Designing a minibinder against a DUF3568 family protein

The target, a DUF3568 family protein from Verrucomicrobiota: MKKLLAVIAVALGATLASGCYKNQEGRYKPGVPFSKDTIEGRYERPVDQVYEAAKATLVFNGALTGDNATAKVLTGNVNGRQLWVRVDEVEPRITRLQVQARRKGGRGDVDLAAEINTQIALRLR

The starting binder, 93 residues long: SRLEEIRRKLKELVREFEENPDDLEKIERDFEELRREFEEAAEELEREIDQNDDDENEEFAELLNELFKLQIKLESFYVIFREFRRALERLRQ

In silico complex, binder last:
């Protein structure tokens, strides 16, 4: 009984806290440039739902400058920063969200990326 | 430049896929190699930006823009390629 409850709690925690995921079947998984400045979230939501939440968030906070529905990439301008957002399915029913905000000279603005990620997450409650 | 060479290789890979998709495994291997070349170029640019204190460097701004545009093209190709393979797999069933 206690072991079963512990397994359930770990599984629930991983689902709710955007836990670790495995690389799919040994395929090379494309990364996002400048991964050290990227805020990542995971959601048990359809890719399209996360993508639309991200789009709405960029529009609410600034301007949407690009929308590539095939690659599921959004670009925008928020507070003088370039926003770059990518959405993909990394596991069955698990959607990954990646957010970057960059200054003109290319340096990351992790605080803005984290704020945008938080606003997207609130839209997905 | 390095980004220009990667872009050229991607155009050739797209053409090969559209005109003669007989060896999908080769196309996938060529794409994975090209993606690795892109990641190396991205890491190099990241190091150069991190070593520069000029937040107004217009050359880096332009290179970064070109890098992300190329990344979108790479991702778009891979999405289309995977959908094509999945469609062929369904037809074999």
């Amino acid at each position: 009984m206690k072991k079963l409850l512990a397994v359930i709690a770990v599984a629930l925690g991983a689902t709710l806290a955007s836990g670790c995921y495995k690389n799919q079947e040994g395929r090379y998984k494309p990364g996002v440039p400048f991964s050290k400045d990227t805020i990542e979230g995971r959601y048990e939501r359809p890719v399209d739902q996360v993508y639309e939440a991200a789009k709405a968030t960029l529009v609410f906070n600034g301007a949407l400058t690009g929308d590539n529905a095939t690659a599921k990439v959004l670009t925008g301008n928020v507070n003088g920063r370039q926003l770059w957002v990518r959405v993909d399915e990394v596991e069955p029913r698990i959607t990954r969200l990646q957010v970057q905000a960059r200054r003109k000279g290319g340096r990351g603005d992790v605080d803005l990326a984290a704020e945008i990620n938080t606003q997207i997450a609130l839209r997905l409650r | 430049s390095r980004l220009e060479e990667i872009r050229r290789k991607l155009k050739e890979l797209v053409r090969e896929f559209e005109e003669n998709p007989d060896d999908l495994e080769k196309i996938e291997r060529d794409f994975e190699e090209l993606r690795r070349e892109f990641e190396e170029a991205a890491e190099e640019l990241e190091r150069e930006i991190d070593q520069n204190d000029d937040d107004e460097n217009e050359e880096f701004a332009e290179l970064l823009n070109e890098l992300f545009k190329l990344q979108i093209k790479l991702e778009s190709f891979y999405v289309i390629f995977r959908e094509f393979r999945r469609a062929l797999e369904r037809l074999r069933q």

The target's site includes a loop carrying Tyr28, Pro30, Pro33 and Phe34, strands carrying Val73, Trp84 and Arg86, and a basic loop from Lys104 to Arg107. The binder meets it mainly with helices 2 and 3 and the loop between them. All structures and binding effects here are predictions and may be mistaken.

Each design edits the running best, initially the starting binder. Edited residues are the binder's, and the partners they touch are the target's.

Q: In helix 3, Ala61 rests against Lys104, while Glu75 touches Pro30 and Ala71 and forms a salt bridge with Arg86. What do Ala61Ser and Glu75Lys do?

A: Predicted binding is about unchanged, so the starting binder stays. The binder repositions, Ser61 only grazes Lys104, and Lys75 hydrogen-bonds to the backbone of Ala71 and Val87, perhaps offsetting the lost salt bridge.

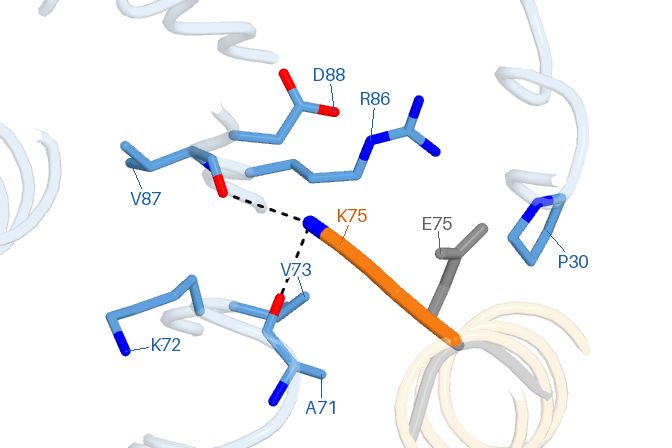
Glu75Lys near target Ala71, Arg86 and Val87, with the old side chain gray, the new one orange and target residues blue. The close-ups each come from a single predicted structure, whose polar contacts are dashed; only those that persist from model to model count as bonds in the text.

Q: Asn65, in helix 3, has no consistent partner. How does Asn65Lys fare?

A: It brings a predicted gain and becomes the running best. The longer side chain just reaches Gln82, a contact too faint to explain much.

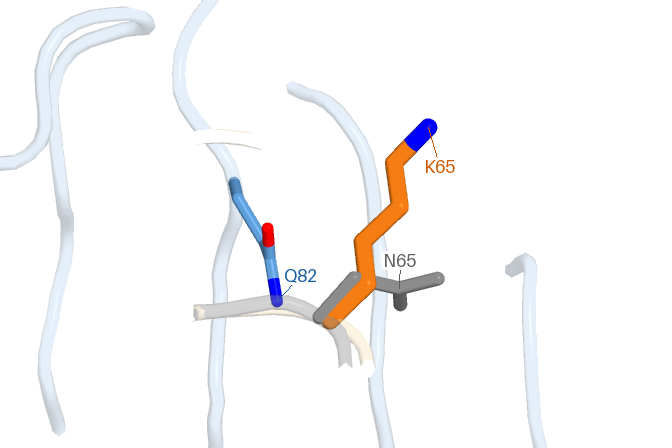
Asn65Lys beside target Gln82.

Q: Glu18 (helix 1) touches Leu4 and Leu5, and Glu32 (helix 2) brushes Arg27 and Tyr28. In helix 3, Ser76 hydrogen-bonds to Asn68 and touches Thr70, and Tyr78 lies against Tyr28. What follows from Glu18Asp, Glu32Lys, Ser76Asp and Tyr78Phe?

A: The design scores below the running best and is dropped. Asp18 and Lys32 have no lasting partners, Asp76 keeps only Thr70, and Phe78 meets Glu25 instead of Tyr28. The lost contacts may add up, but no single edit can be blamed.

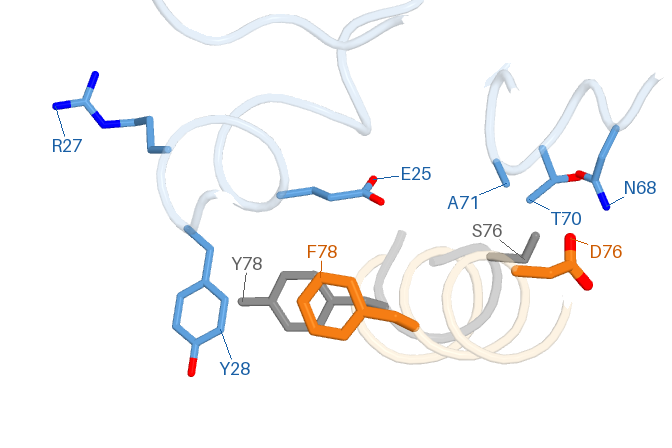
Ser76Asp and Tyr78Phe with target Glu25, Tyr28, Asn68 and Thr70.

Q: Ser76 contacts Asn68 and Thr70, and Arg82, further along helix 3, hydrogen-bonds to the backbone of Gln24. What about Ser76Glu with Arg82Ser?

A: The pair is predicted to strengthen binding and is carried forward. Glu76 touches Thr70, Ser82 has no regular partner, and binder Leu74 gains Pro30. Both hydrogen bonds disappear, so the benefit may instead come from making the binder more negative beside a basic site.

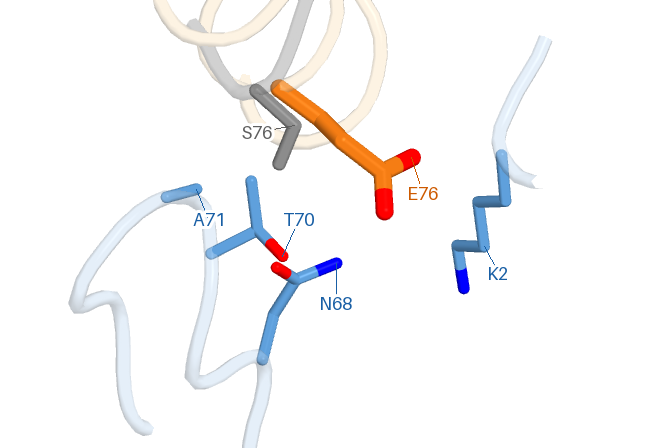
Ser76Glu near target Asn68 and Thr70.

Q: In helix 2, Leu45 leans on Phe34 and Asp50 grazes Lys36 and Arg107. Loop residue Asn52 makes a backbone hydrogen bond to Arg107, and Glu58 in helix 3 pairs with Lys104. How do Leu45Ala, Asp50Gly, Asn52Tyr and Glu58Asp compare?

A: They give a predicted loss and are discarded. Ala45 scarcely reaches Phe34, the others lose their partners, and binder Glu56 also loses its salt bridge to Lys104. A looser hold on the basic loop is a plausible cause.

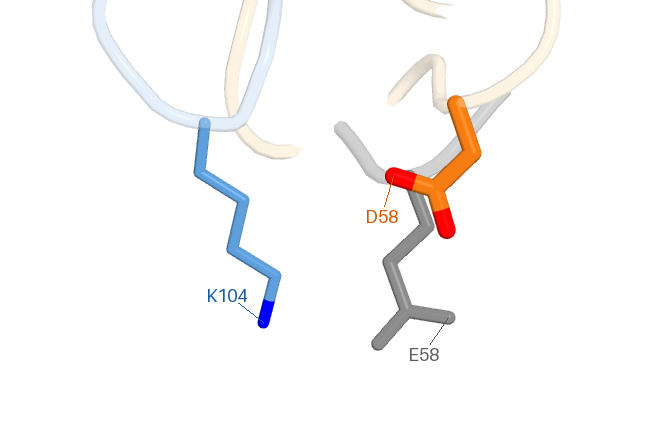
Glu58Asp beside target Lys104.

Q: In helix 3, Ala61 touches Lys104, and Gln71 lies against Pro33 and Trp84, hydrogen-bonding to the latter. What happens with Ala61Thr and Gln71Trp?

A: This design scores above the running best and replaces it. The binder resettles, with Thr61 hydrogen-bonded to the backbone of Gly105. Trp71 bonds to the backbone of Gly31 and spreads across Val32, Pro33, Val73 and Arg86. Its large ring probably suits this mostly nonpolar patch, though Thr61 may share the credit.

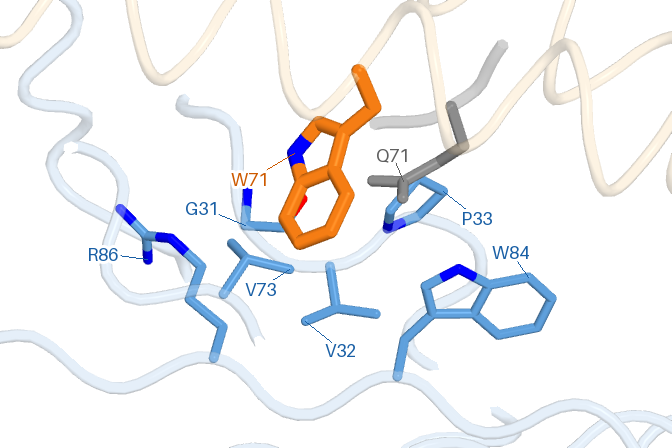
Gln71Trp among target Gly31, Val32, Pro33, Val73 and Arg86.

Q: In the loop, Asp55 brushes Lys104 and Gly105, and Asn57 brushes Gly105. In helix 3, Leu64 touches Phe34, Arg102 and Gly106, while Ser82 is unpartnered. What comes of Asp55Pro, Asn57Asp, Leu64Val and Ser82Glu?

A: A predicted gain makes this the running best. The loop contacts stay faint, but as the binder shifts, Val64 adds Trp84 to its neighbors and Glu82 hydrogen-bonds to Tyr28. The smaller valine may let the helix sit closer, although the edits cannot be separated.

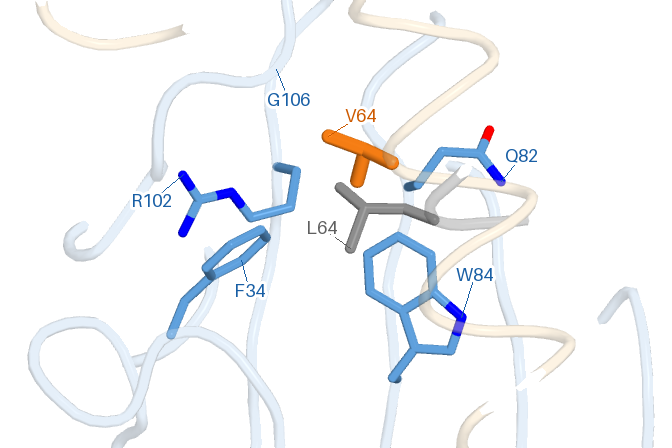
Leu64Val among target Phe34, Trp84, Arg102 and Gly106.

Q: Glu46 (helix 2) touches Phe34 and pairs with Lys36 but sits near the acidic Asp37. Phe60 (helix 3) rests on Gly105. Do Glu46Arg and Phe60Leu matter?

A: The prediction hardly moves, and neither is kept. Arg46 still touches Phe34, and Leu60 skims Gly105. With Lys36 and Asp37 adjacent, either charge at position 46 probably meets some repulsion.

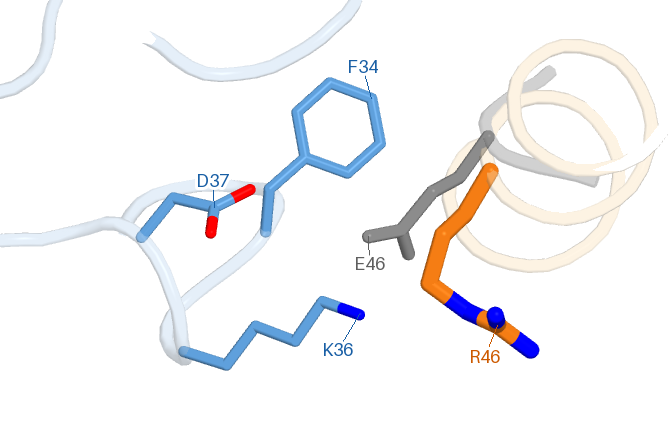
Glu46Arg near target Phe34, Lys36 and Asp37.

Q: Ile49 (helix 2) touches Gly106 and makes a backbone hydrogen bond to Arg107. In helix 3, Ile72 touches Asn68 and Val73, Glu75 now bridges Lys29 and Arg86, and Phe81 grazes Tyr28. How do Ile49Val, Ile72Met, Glu75Lys and Phe81Met perform?

A: They are predicted to weaken binding and are set aside. The binder moves, Val49 lacks the hydrogen bond, Met72 adds Trp84, and Met81 loses contact. Lys75 trades the salt bridges for a backbone bond to Ala71 and a like charge beside Arg86. That may cost more than in the first design, where there was no Lys29 bridge to lose.

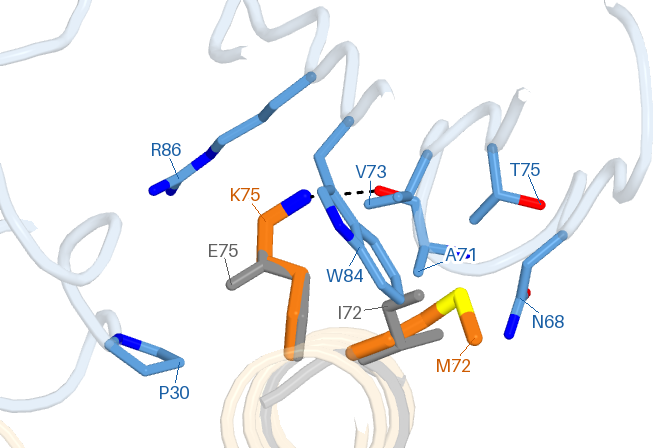
Glu75Lys and Ile72Met near target Ala71, Val73, Trp84 and Arg86.

Q: Loop residue Glu56 lies along Lys104, and Phe60 along Gly105. What is the effect of Glu56Thr and Phe60His?

A: The design scores level with the running best, which stays. Both new residues make only glancing contact with the basic loop, suggesting that the old side chains contribute little.

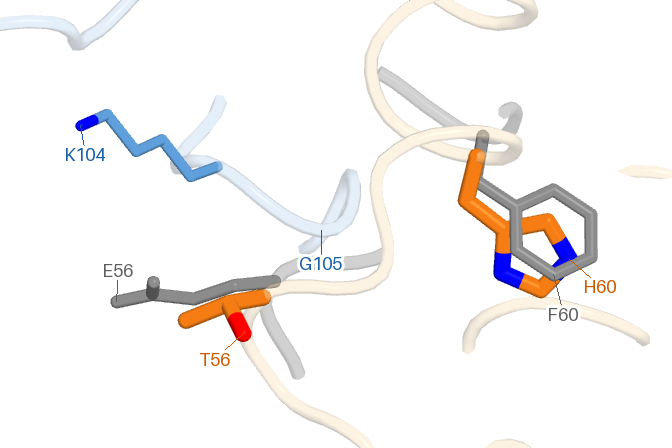
Glu56Thr and Phe60His beside target Lys104 and Gly105.

Q: Ile80, in helix 3, touches Thr70. What does Ile80Val change?

A: There is no clear predicted change, and Ile80 remains. Val80 meets Leu5 and Ile8 instead, apparently an even exchange.

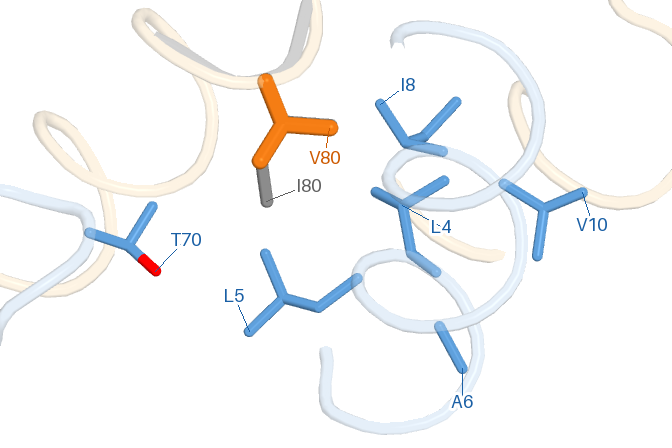
Ile80Val with target Leu5, Ile8 and Thr70.

Q: Glu18 brushes Lys3, Asp50 makes a backbone hydrogen bond to Arg107, Glu75 bridges Lys29 and Arg86, and Glu76 touches Thr70. Where do Glu18Leu, Asp50Ser, Glu75Lys and Glu76Met lead?

A: They lead to a predicted loss and are not kept. Leu18 is unpartnered, Ser50 preserves the backbone bond, and Met76 adds Asn68. Lys75 again forfeits the salt bridges and approaches Arg86. That is a likely contributor, though every edit here removes an acid facing a basic target.

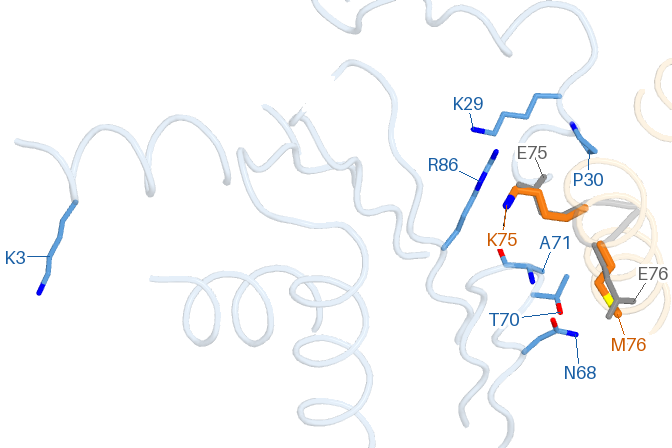
Glu75Lys and Glu76Met near target Lys29, Asn68, Thr70 and Arg86.

Q: Glu83, in helix 3, has no lasting contact. How does Glu83Asp score?

A: It ties with the running best and is passed over. Asp83 keeps the charge and likewise stays clear of the target.

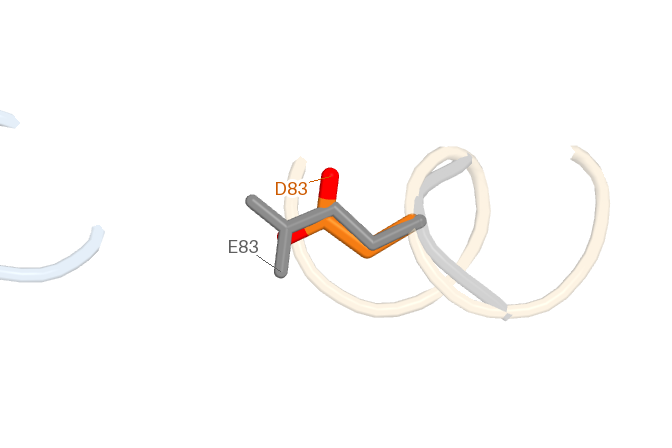
Glu83Asp, with no target residue close enough to draw.

Q: Phe38 (helix 2) sits against Pro33, and loop residue Pro55 skims Lys104 and Gly105. What about Phe38Met and Pro55Ile?

A: Predicted binding holds steady, so the running best stands. Met38 loses Pro33 while Ile55 gains Arg107. The effects may cancel, or both may be small.

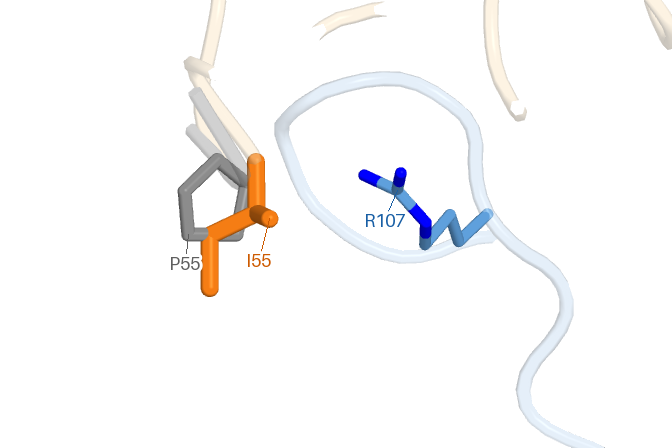
Pro55Ile beside target Arg107.

Q: Lys65 now rests against Gln82. What does Lys65Phe do?

A: It scores about the same, and lysine stays. Phe65 also touches Gln82, so reach may matter more here than charge.

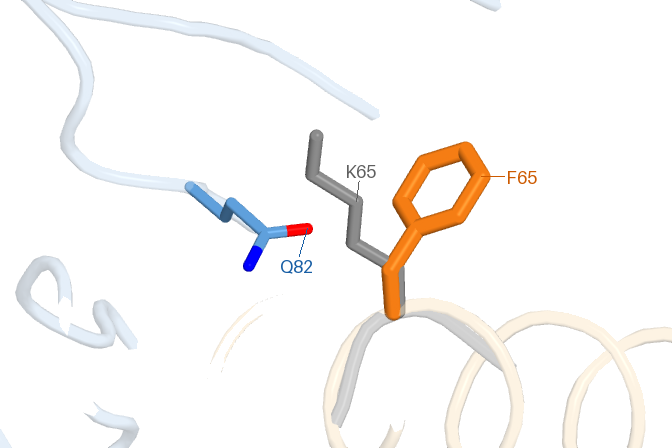
Lys65Phe beside target Gln82.

Q: Arg90, near the end of helix 3, hydrogen-bonds to Thr15. How does Arg90Ala fare?

A: The prediction is essentially unchanged, and the edit is not adopted. Ala90 touches Thr15 without the hydrogen bond, which therefore seems dispensable.

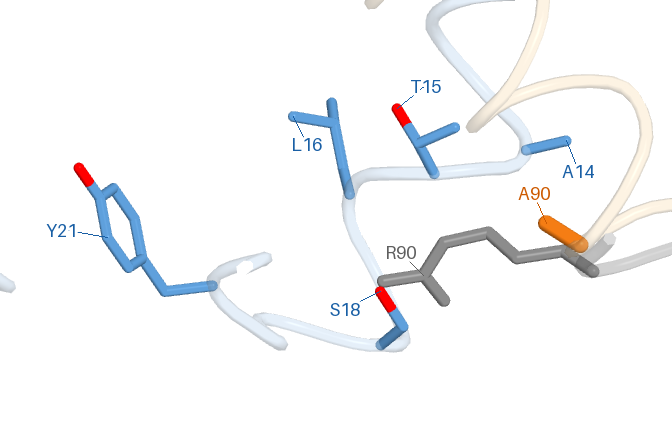
Arg90Ala near target Thr15 and Ser18.

Q: In helix 2, Glu28 pairs with Arg27 and touches Tyr28, and Phe38 touches Pro33. What follows from Glu28Asn and Phe38Trp?

A: Neither a gain nor a loss is predicted, and the running best stays. Asn28 only brushes Arg27, while Trp38 keeps Pro33. The salt bridge appears to add little, unless the larger ring compensates.

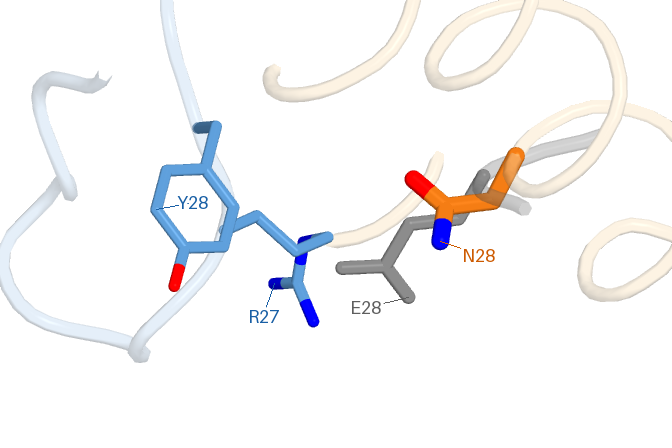
Glu28Asn beside target Arg27 and Tyr28.

Q: Phe38 touches Pro33. In helix 3, Glu83 is unpartnered, the binder's Arg86 grazes Tyr21 and Gln24, and Arg90 bonds to Thr15. What happens with Phe38Lys, Glu83Pro, Arg86Leu and Arg90Leu?

A: The design scores below the running best and is dropped. Lys38 bonds to the backbone of Val32 and Pro33, Pro83 brushes Ala14, Leu86 meets Lys22, and Leu90 loses Thr15. The binder shifts, losing contacts with Pro30 and Pro33. Proline may distort helix 3, and lysine may suit the nonpolar loop poorly.

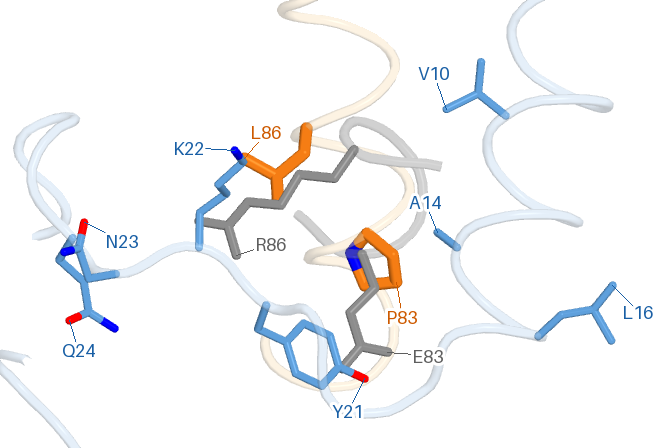
Arg86Leu and Glu83Pro near target Ala14, Tyr21, Lys22 and Gln24.

The best design overall is the seventh: SRLEEIRRKLKELVREFEENPDDLEKIERDFEELRREFEEAAEELEREIDQNDDPEDEEFTELVKELFKLWIKLEEFYVIFEEFRRALERLRQ

It carries Asp55Pro, Asn57Asp, Ala61Thr, Leu64Val, Asn65Lys, Gln71Trp, Ser76Glu and Arg82Glu, and scores far above the starting binder, with a confidently predicted interface.

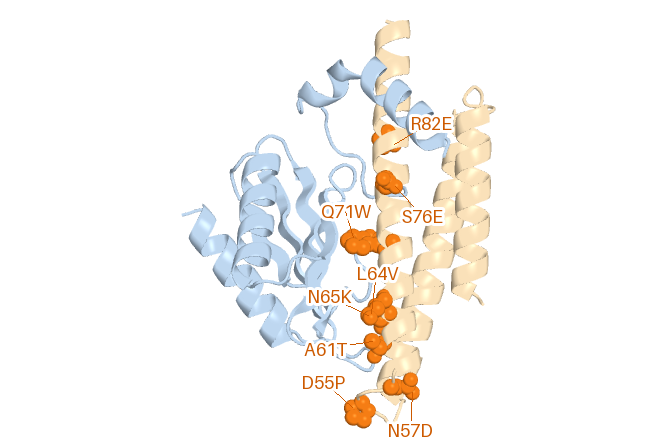
The final complex, with the target pale blue, the binder pale orange and side chains that differ from the start as orange spheres.

The predictions favor a nonpolar core on helix 3, with binder Val64, Leu67, Phe68 and Trp71 covering target Pro33, Phe34, Val73 and Trp84, and binder Leu74 and Tyr78 against target Pro30. Around it, they favor an acid at 75 between target Lys29 and Arg86, glutamates at 76 and 82, threonine at 61 bonding to target Gly105, and a long side chain at 65. Binder Ile49, Asp50 and Asn52 hold target Arg107 through backbone hydrogen bonds. Only the preference at 65 rests on single edits.

Binder positions 46, 56, 60, 80 and 90 appear tolerant. The predictions argue, from grouped edits, against lysine at 75 once both salt bridges are present, against stripping contacts from the target's basic loop, and against proline within helix 3.